# Fitting an antibody Fv to a PRD domain-containing protein

The surface this antibody covers is a patch of neighboring helices and an adjoining loop, where methionine, proline and aromatic side chains lie among polar groups. It belongs to a PRD domain-containing protein from Bacillales, and the sequence here may be just one domain of it. All structures and binding effects described below come from computation, not from measurement.

Target sequence: MDTLLERLEILEKSNVITENAKAICSKVIEQFVDEENASRYSMLITHLAMAVTRIERNETVYSPPDIIMNEVYLSSHFPAAVEKVAMIEKWMNGNFPEEERKFLYMHFVNVLSKP

Starting antibody Fv: VH: EVQLLESGGRLVQPGGSLTLSCAASGFTIIPYVMSWLRQAPGKGLEWVSGISDEDDSTYYAASVKGRFTISRDNSKNTLYLQMNSLTADDTAVYYCAKAAFDFIPGSPFEYWGQGTLVTVSS VL: DIQMTQSPSTLSASVGDRVNITCRASQSVLSDLAWYQQKPGKAPKFLMYKASTLQTGVPSRFSGSGSGTEFTLTISSLQPDDFATYYCQHSYSLPLTFGQGTKVEIK

Modelled complex:
């Protein structure tokens, strides 16, 4: 819990992420993360902060490899991952580009697949 | 504005050791996958090693596994390659690179340094 | 390991020519293939990924095609800045491997 927030603080201070990206990620931590699952969210939270920042700065976005997305789309957790990303888009009052959605689906499928 | 600057390449005898450094400027390495690649004189490109920031997972080509160690110091914004048990086959220009995809070690390389020459000769 | 084989090794061409460079993978890499340009004494420059998606700032005369095991880089009208060595690289799995390169020369 505190480790995720400390990470976001470091990234913001280093100007890697925007203050708004930190705020969005803090809300995701509040809603989805507890002490038992916190370590599983580290990569997702970092990627989300970067994705929000890339959108705000009009930076280059990339699509993930096809081999990874084939596994993501076949996961039983894919519908839940889509739902989680849609919730974040509501909180942002905006939509991710499809490239960024794909990476977020990958991260959510990974988090949701862990016991 | 993004720059990667490798250093530490020099002439080394077979069996020797060497540490390469890569200083990043214009961005911070913290969230990115960083890699080393090499190119022997007159030859093609070879991926050598990669490191993810989040879990410090390290990845190596079979030709260097057990001899080379990749590491990073986020406070110095610097990537390292410790090279041991060097042979003539390790003679190359070594490039530091930033992967295009975050976290995923199987990624194309978006930014490259200008390289540092390592020569392994008796 | 996936072996990447480029052809031809060297290609002589004039300004204005259409140039095709072939890259073949020893097994399917889907569309997870990148292309780089390298000039003598310089680091490689990232041109495109996913076989056909151009990196920002790459001229539209560059295009890519293919999937599975066979890929082509095309320069529709060769310019003086395009004389270089071109490499393909799969991003499908570790270890990442590159083709041997195709040198595009004047004449």

Antibody residues carry H: for the heavy chain or L: for the light chain, and residues without a prefix belong to the target. Numbering is sequential along each chain rather than following an antibody scheme. Each round starts from the best design so far and is compared with it.

## CDR-H3 and the flanking loops

What does H:G106I do in CDR-H3, where H:Gly106 only grazes the target's Pro65?

The replacement is predicted to stabilize the complex greatly, and it is carried forward. H:Ile106 rests against Pro65 and Ile68, although elsewhere H:Glu54 loses its hydrogen bond and packing with Thr46. The branched hydrocarbon side chain probably covers a nonpolar patch that glycine, with no side chain, leaves open.

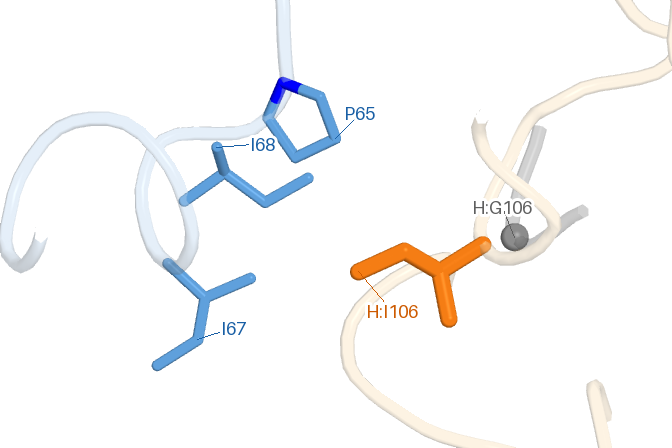
H:G106I is shown with target residues Pro65, Ile67 and Ile68, with the old residue in gray, the new side chain in orange and the target's residues in blue. Each close-up shows one of several predicted models, with close polar atoms joined by dashes; the description keeps to bonds found in a majority of the models.

How does H:S57T fare in CDR-H2, where H:Ser57 has no lasting contact with the target?

Predicted affinity stays about level, so serine remains. H:Thr57 makes no steady contact either, and its extra methyl group presumably has nothing on the target to lean against.

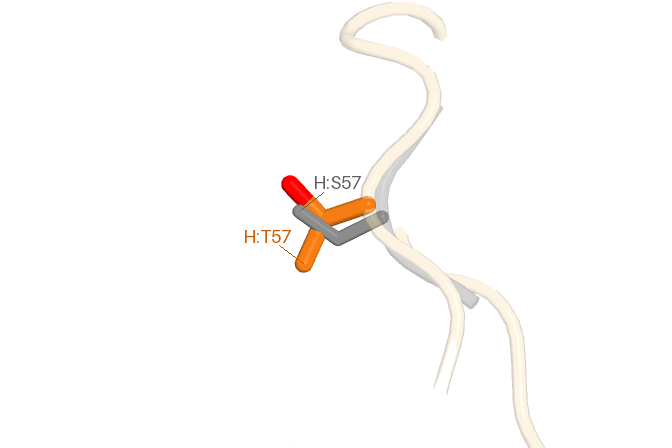
H:S57T is shown with no target residue near enough to be drawn.

What happens with L:Y92V in CDR-L3, where L:Tyr92 lies against Ile67?

It is expected neither to help nor to hurt, and it is not kept. L:Val92 still touches Ile67, which suggests that a small nonpolar side chain serves this contact about as well as an aromatic ring.

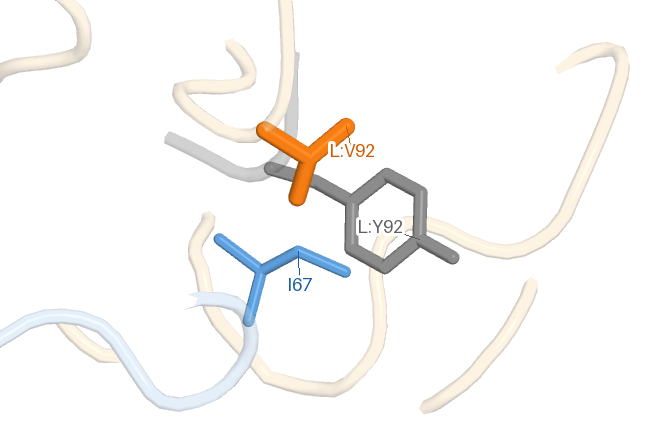
L:Y92V is shown beside the target's Ile67.

## Across the target's loop and helices

What comes of H:F101D + H:I106E in CDR-H3? Beforehand, H:Phe101 sits against Tyr62, Pro65 and the target's Phe103, while H:Ile106 covers Pro65 and Ile68.

Predicted affinity falls sharply, and the pair is dropped. No reliable bound arrangement emerges, so the new contacts cannot be described. A likely cause is that two negative charges land on a largely nonpolar surface, where they would shed water with little in return. This round cannot divide the blame between them.

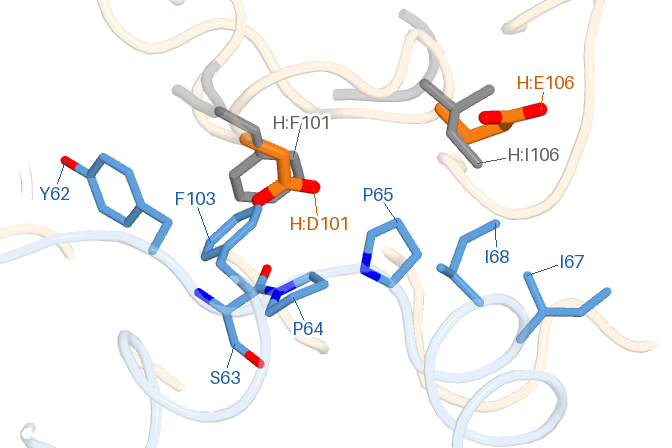
H:F101D + H:I106E is shown with the target's Tyr62 to Pro65, Ile67, Ile68 and Phe103.

How does the complex respond to H:Y32W + H:F103M? In CDR-H1, H:Tyr32 touches Met50, and in CDR-H3, H:Phe103 lies on Met43 and Thr46.

The pair is predicted to destabilize the complex severely and is set aside. H:Trp32 still meets Met50, and H:Met103 reaches Met43, Met106, His107 and Asn110 but leaves Thr46. Elsewhere, H:Asp53 picks up Met43 and H:Asp102 forms a hydrogen bond to His107, while H:Ile104 loses the target's Phe103. With these gains, the contacts do not readily explain the result. Tryptophan may be too bulky, or flexible methionine may fit less snugly than a ring, but neither is tested alone.

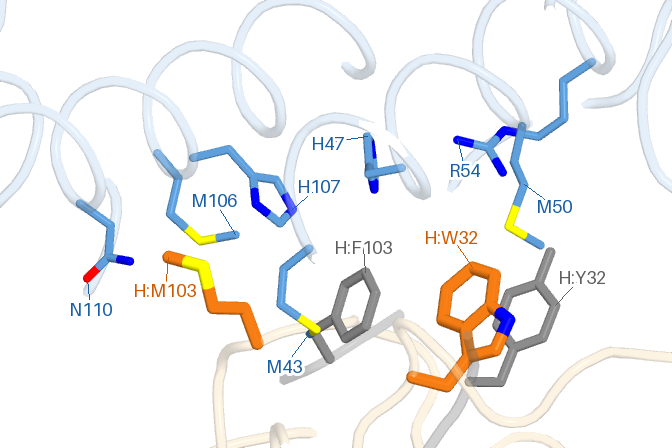
H:Y32W + H:F103M is shown among target residues including Met43, Met50, Met106, His107 and Asn110.

What is the effect of H:E54M + H:D102L? In CDR-H2, H:Glu54 hydrogen-bonds to Ser42 and touches Met43, while in CDR-H3, H:Asp102 lies against His47 and hydrogen-bonds to it.

Little changes in predicted affinity, and both acidic residues stay. H:Met54 settles against Arg7 and Ser42, and H:Leu102 against His47 and Met50. H:Phe103 gains His47, whereas H:Pro31 loses Thr46 and H:Ile104 loses Pro65. New packing may roughly repay the lost hydrogen bonds, or the two replacements may offset each other.

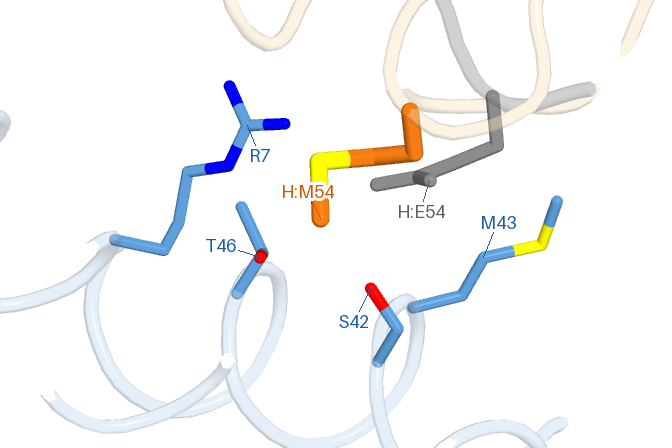
H:E54M is shown with the target's Arg7, Ser42, Met43 and Thr46.

Where does H:F101Y + L:S91N lead? H:Phe101 contacts Tyr62, Pro65 and the target's Phe103, and L:Ser91 in CDR-L3 just brushes Pro65.

Predicted affinity rises, and both replacements join the best design so far. H:Tyr101 keeps the ring's contacts, adds Ser63 and Pro64, and hydrogen-bonds to the Ser63 backbone. L:Asn91 remains at the fringe of Pro65. Tyrosine plausibly suits this spot because its ring covers nonpolar side chains while its hydroxyl reaches the loop's backbone, but the gain can be assigned only to the pair.

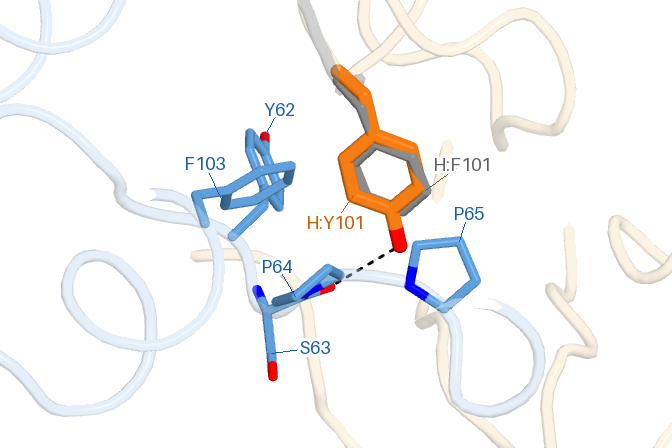
H:F101Y is shown with the target's Tyr62, Ser63, Pro64, Pro65 and Phe103.

What follows from H:P31T + H:E110W? H:Pro31 in CDR-H1 rests on Thr46 and Met50, and H:Glu110 in CDR-H3 both touches Tyr62 and hydrogen-bonds to it.

This combination is expected to hurt badly, so it is discarded. H:Thr31 keeps Met50 but not Thr46, and neighboring H:Tyr32 slips off Met50. H:Trp110 retains both kinds of contact with Tyr62. Losing proline's rigidity may loosen CDR-H1, though the large tryptophan could also crowd its surroundings.

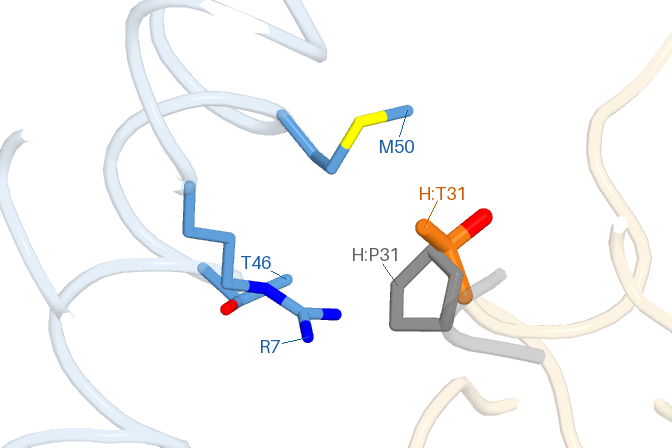
H:P31T is shown near the target's Arg7, Thr46 and Met50.

How does CDR-H3 take H:A100L + H:D102P? H:Ala100 touches Tyr62, while H:Asp102 holds His47 through packing and a hydrogen bond.

The complex is predicted to be about as stable as before, and neither replacement is adopted. H:Leu100 still meets Tyr62, and H:Pro102 meets His47 without the hydrogen bond. H:Glu54 gains a salt bridge to Arg7, and H:Phe103 adds His47 and His107. In exchange, H:Tyr32 loses Met50, H:Ile104 loses Ile68 and H:Ile106 loses Pro65. These shifts seem to cancel.

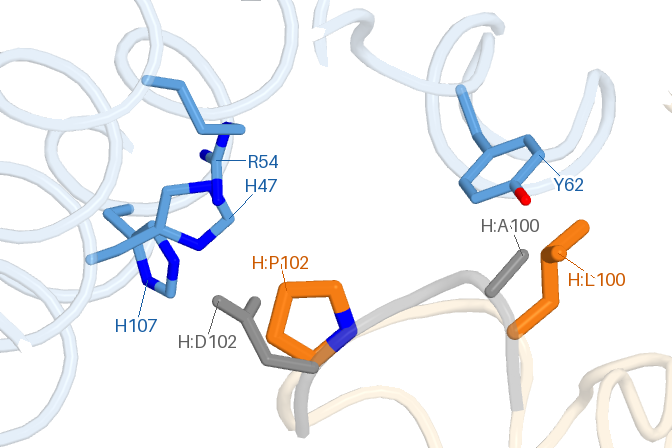
H:A100L + H:D102P is shown with the target's His47, Arg54, Tyr62 and His107.

## CDR-H1 beside Arg7

What does H:I29M + H:I30F change? H:Ile29 has no persistent target contact, and H:Ile30 scarcely reaches Arg7.

Together they are expected to help, and both are carried forward. H:Phe30 lies against Arg7 and Thr46, while H:Met29 still lacks a steady partner on the target. The larger ring may bridge a gap, since arginine offers a long side chain to pack along. An indirect effect of methionine on the loop's shape cannot be separated from this.

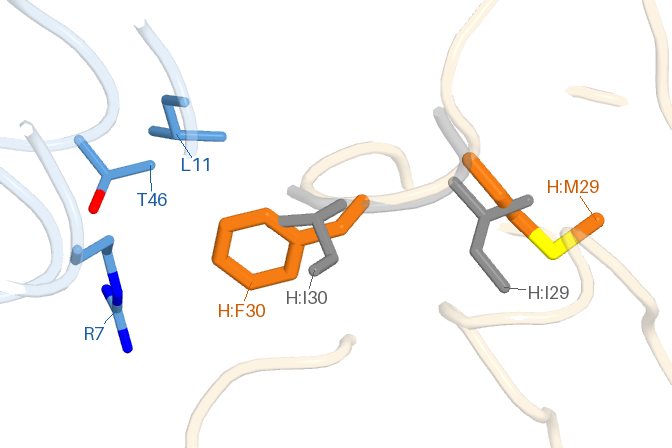
H:I29M + H:I30F is shown with the target's Arg7, Leu11 and Thr46.

## CDR-L1 and the heavy-chain loops

What results from H:F103Y + L:D32T? H:Phe103 covers Met43 and Thr46. L:Asp32 in CDR-L1 touches Pro65 and Asp66 and hydrogen-bonds to the backbone of Asp66 and Ile67, while sitting close to the negative charge of Asp66.

Predicted affinity falls steeply, and the pair is left behind. H:Tyr103 contacts Met43, His47 and His107, leaving Thr46. L:Thr32 merely skims Pro65 and makes none of those backbone bonds. H:Ile106 also loses Pro65, and L:Leu30 loses Asp66 and Ile67. A loosened light-chain hold is a plausible cause, though the shifted ring at H:103 may contribute.

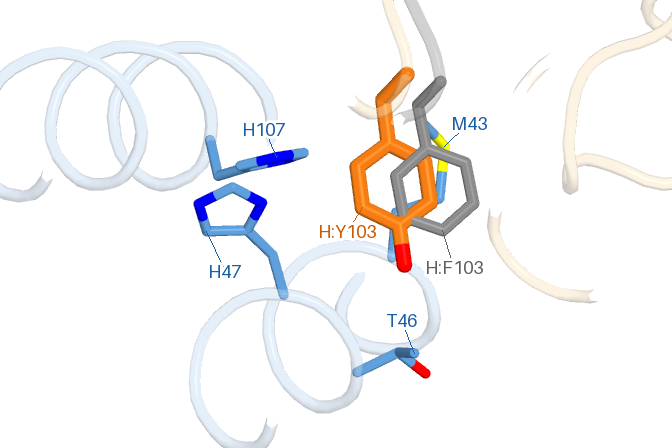
H:F103Y is shown with the target's Met43, Thr46, His47 and His107.

What about L:D32H, which exchanges the same aspartate, with its backbone bonds to Asp66 and Ile67, for a ring?

On its own, it is predicted to destabilize the complex greatly, so aspartate stays. L:His32 touches Pro65, Asp66 and Ile67 but lacks the backbone hydrogen bonds. H:Tyr32 also loses a hydrogen bond to Arg54, H:Tyr101 its packing against Ser63, and L:Leu30 its contact with Asp66. Both histidine and threonine remove the repulsion between like charges, so the aspartate's backbone bonds appear to be worth more than that repulsion costs.

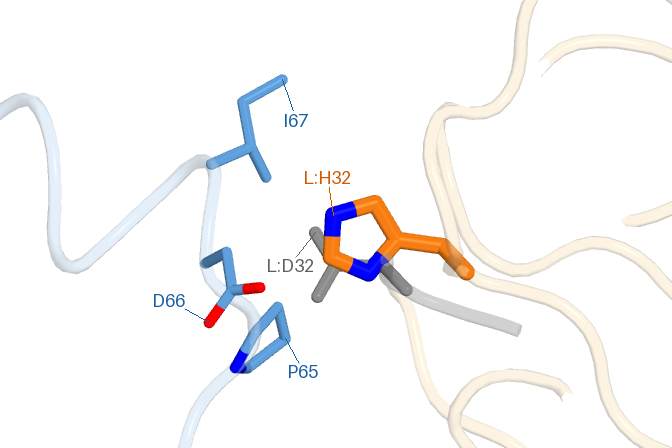
L:D32H is shown against the target's Pro65, Asp66 and Ile67.

How does H:I104L play out in CDR-H3, where H:Ile104 nestles among the target's Pro65, Ile68, Phe103 and Met106?

No appreciable change in affinity is predicted, and isoleucine is retained. H:Leu104 keeps only Pro65 and Ile68, while L:Lys50 gains contact with Ser63. Nonpolar bulk near Pro65 and Ile68 may matter more than where the side chain branches.

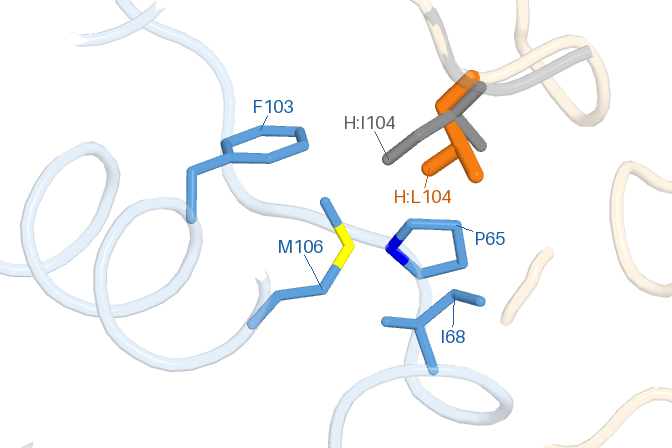
H:I104L is shown with the target's Pro65, Ile68, Phe103 and Met106.

What does H:T28F bring to CDR-H1, where H:Thr28 touches Val16?

Predicted affinity holds roughly steady, so threonine remains. H:Phe28 reaches Ser14 as well as Val16, but at this edge of the site the ring may stay too exposed to add much.

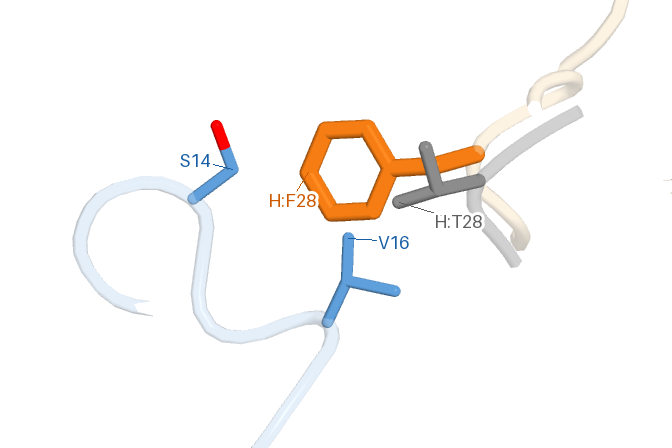
H:T28F is shown beside the target's Ser14 and Val16.

## The interface as a whole

The best design overall carries H:I29M + H:I30F + H:F101Y + H:G106I + L:S91N. It is predicted to form a far more stable complex than the starting antibody, and its interface is modelled with confidence.

Final antibody Fv: VH: EVQLLESGGRLVQPGGSLTLSCAASGFTMFPYVMSWLRQAPGKGLEWVSGISDEDDSTYYAASVKGRFTISRDNSKNTLYLQMNSLTADDTAVYYCAKAAYDFIPISPFEYWGQGTLVTVSS VL: DIQMTQSPSTLSASVGDRVNITCRASQSVLSDLAWYQQKPGKAPKFLMYKASTLQTGVPSRFSGSGSGTEFTLTISSLQPDDFATYYCQHNYSLPLTFGQGTKVEIK

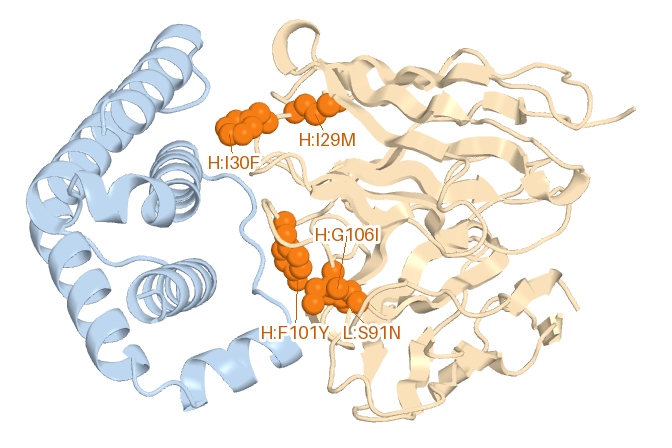
The whole final complex is shown with the target in pale blue, the antibody in pale orange and the side chains that differ from the start as orange spheres.

What does this target want from a binder?

The predictions favor nonpolar cover over Pro65 and Ile68, supplied by aliphatic side chains at H:104 and H:106, with H:G106I the one gain traced to a single replacement. They also favor polar partners for the nearby target backbone: aspartate at L:32 and, on the evidence of a paired replacement, tyrosine at H:101, whose ring also meets Tyr62, Pro65 and the target's Phe103.

On the helices, the favored design sets the rings of H:Phe30, H:Pro31, H:Tyr32 and H:Phe103 across Arg7, Met43, Thr46 and Met50, though these positions are varied only in pairs. H:28, H:57 and L:92 tolerate the replacements tried without benefit, and H:102 accepts nonpolar residues in both pairs tested.

The predictions argue against placing acidic residues at H:101 and H:106 together, and against giving up the backbone bonds of L:Asp32 to relieve a charge repulsion. They also suggest caution at H:31, H:32, H:103 and H:110, where every replacement tried belongs to a pair expected to hurt badly.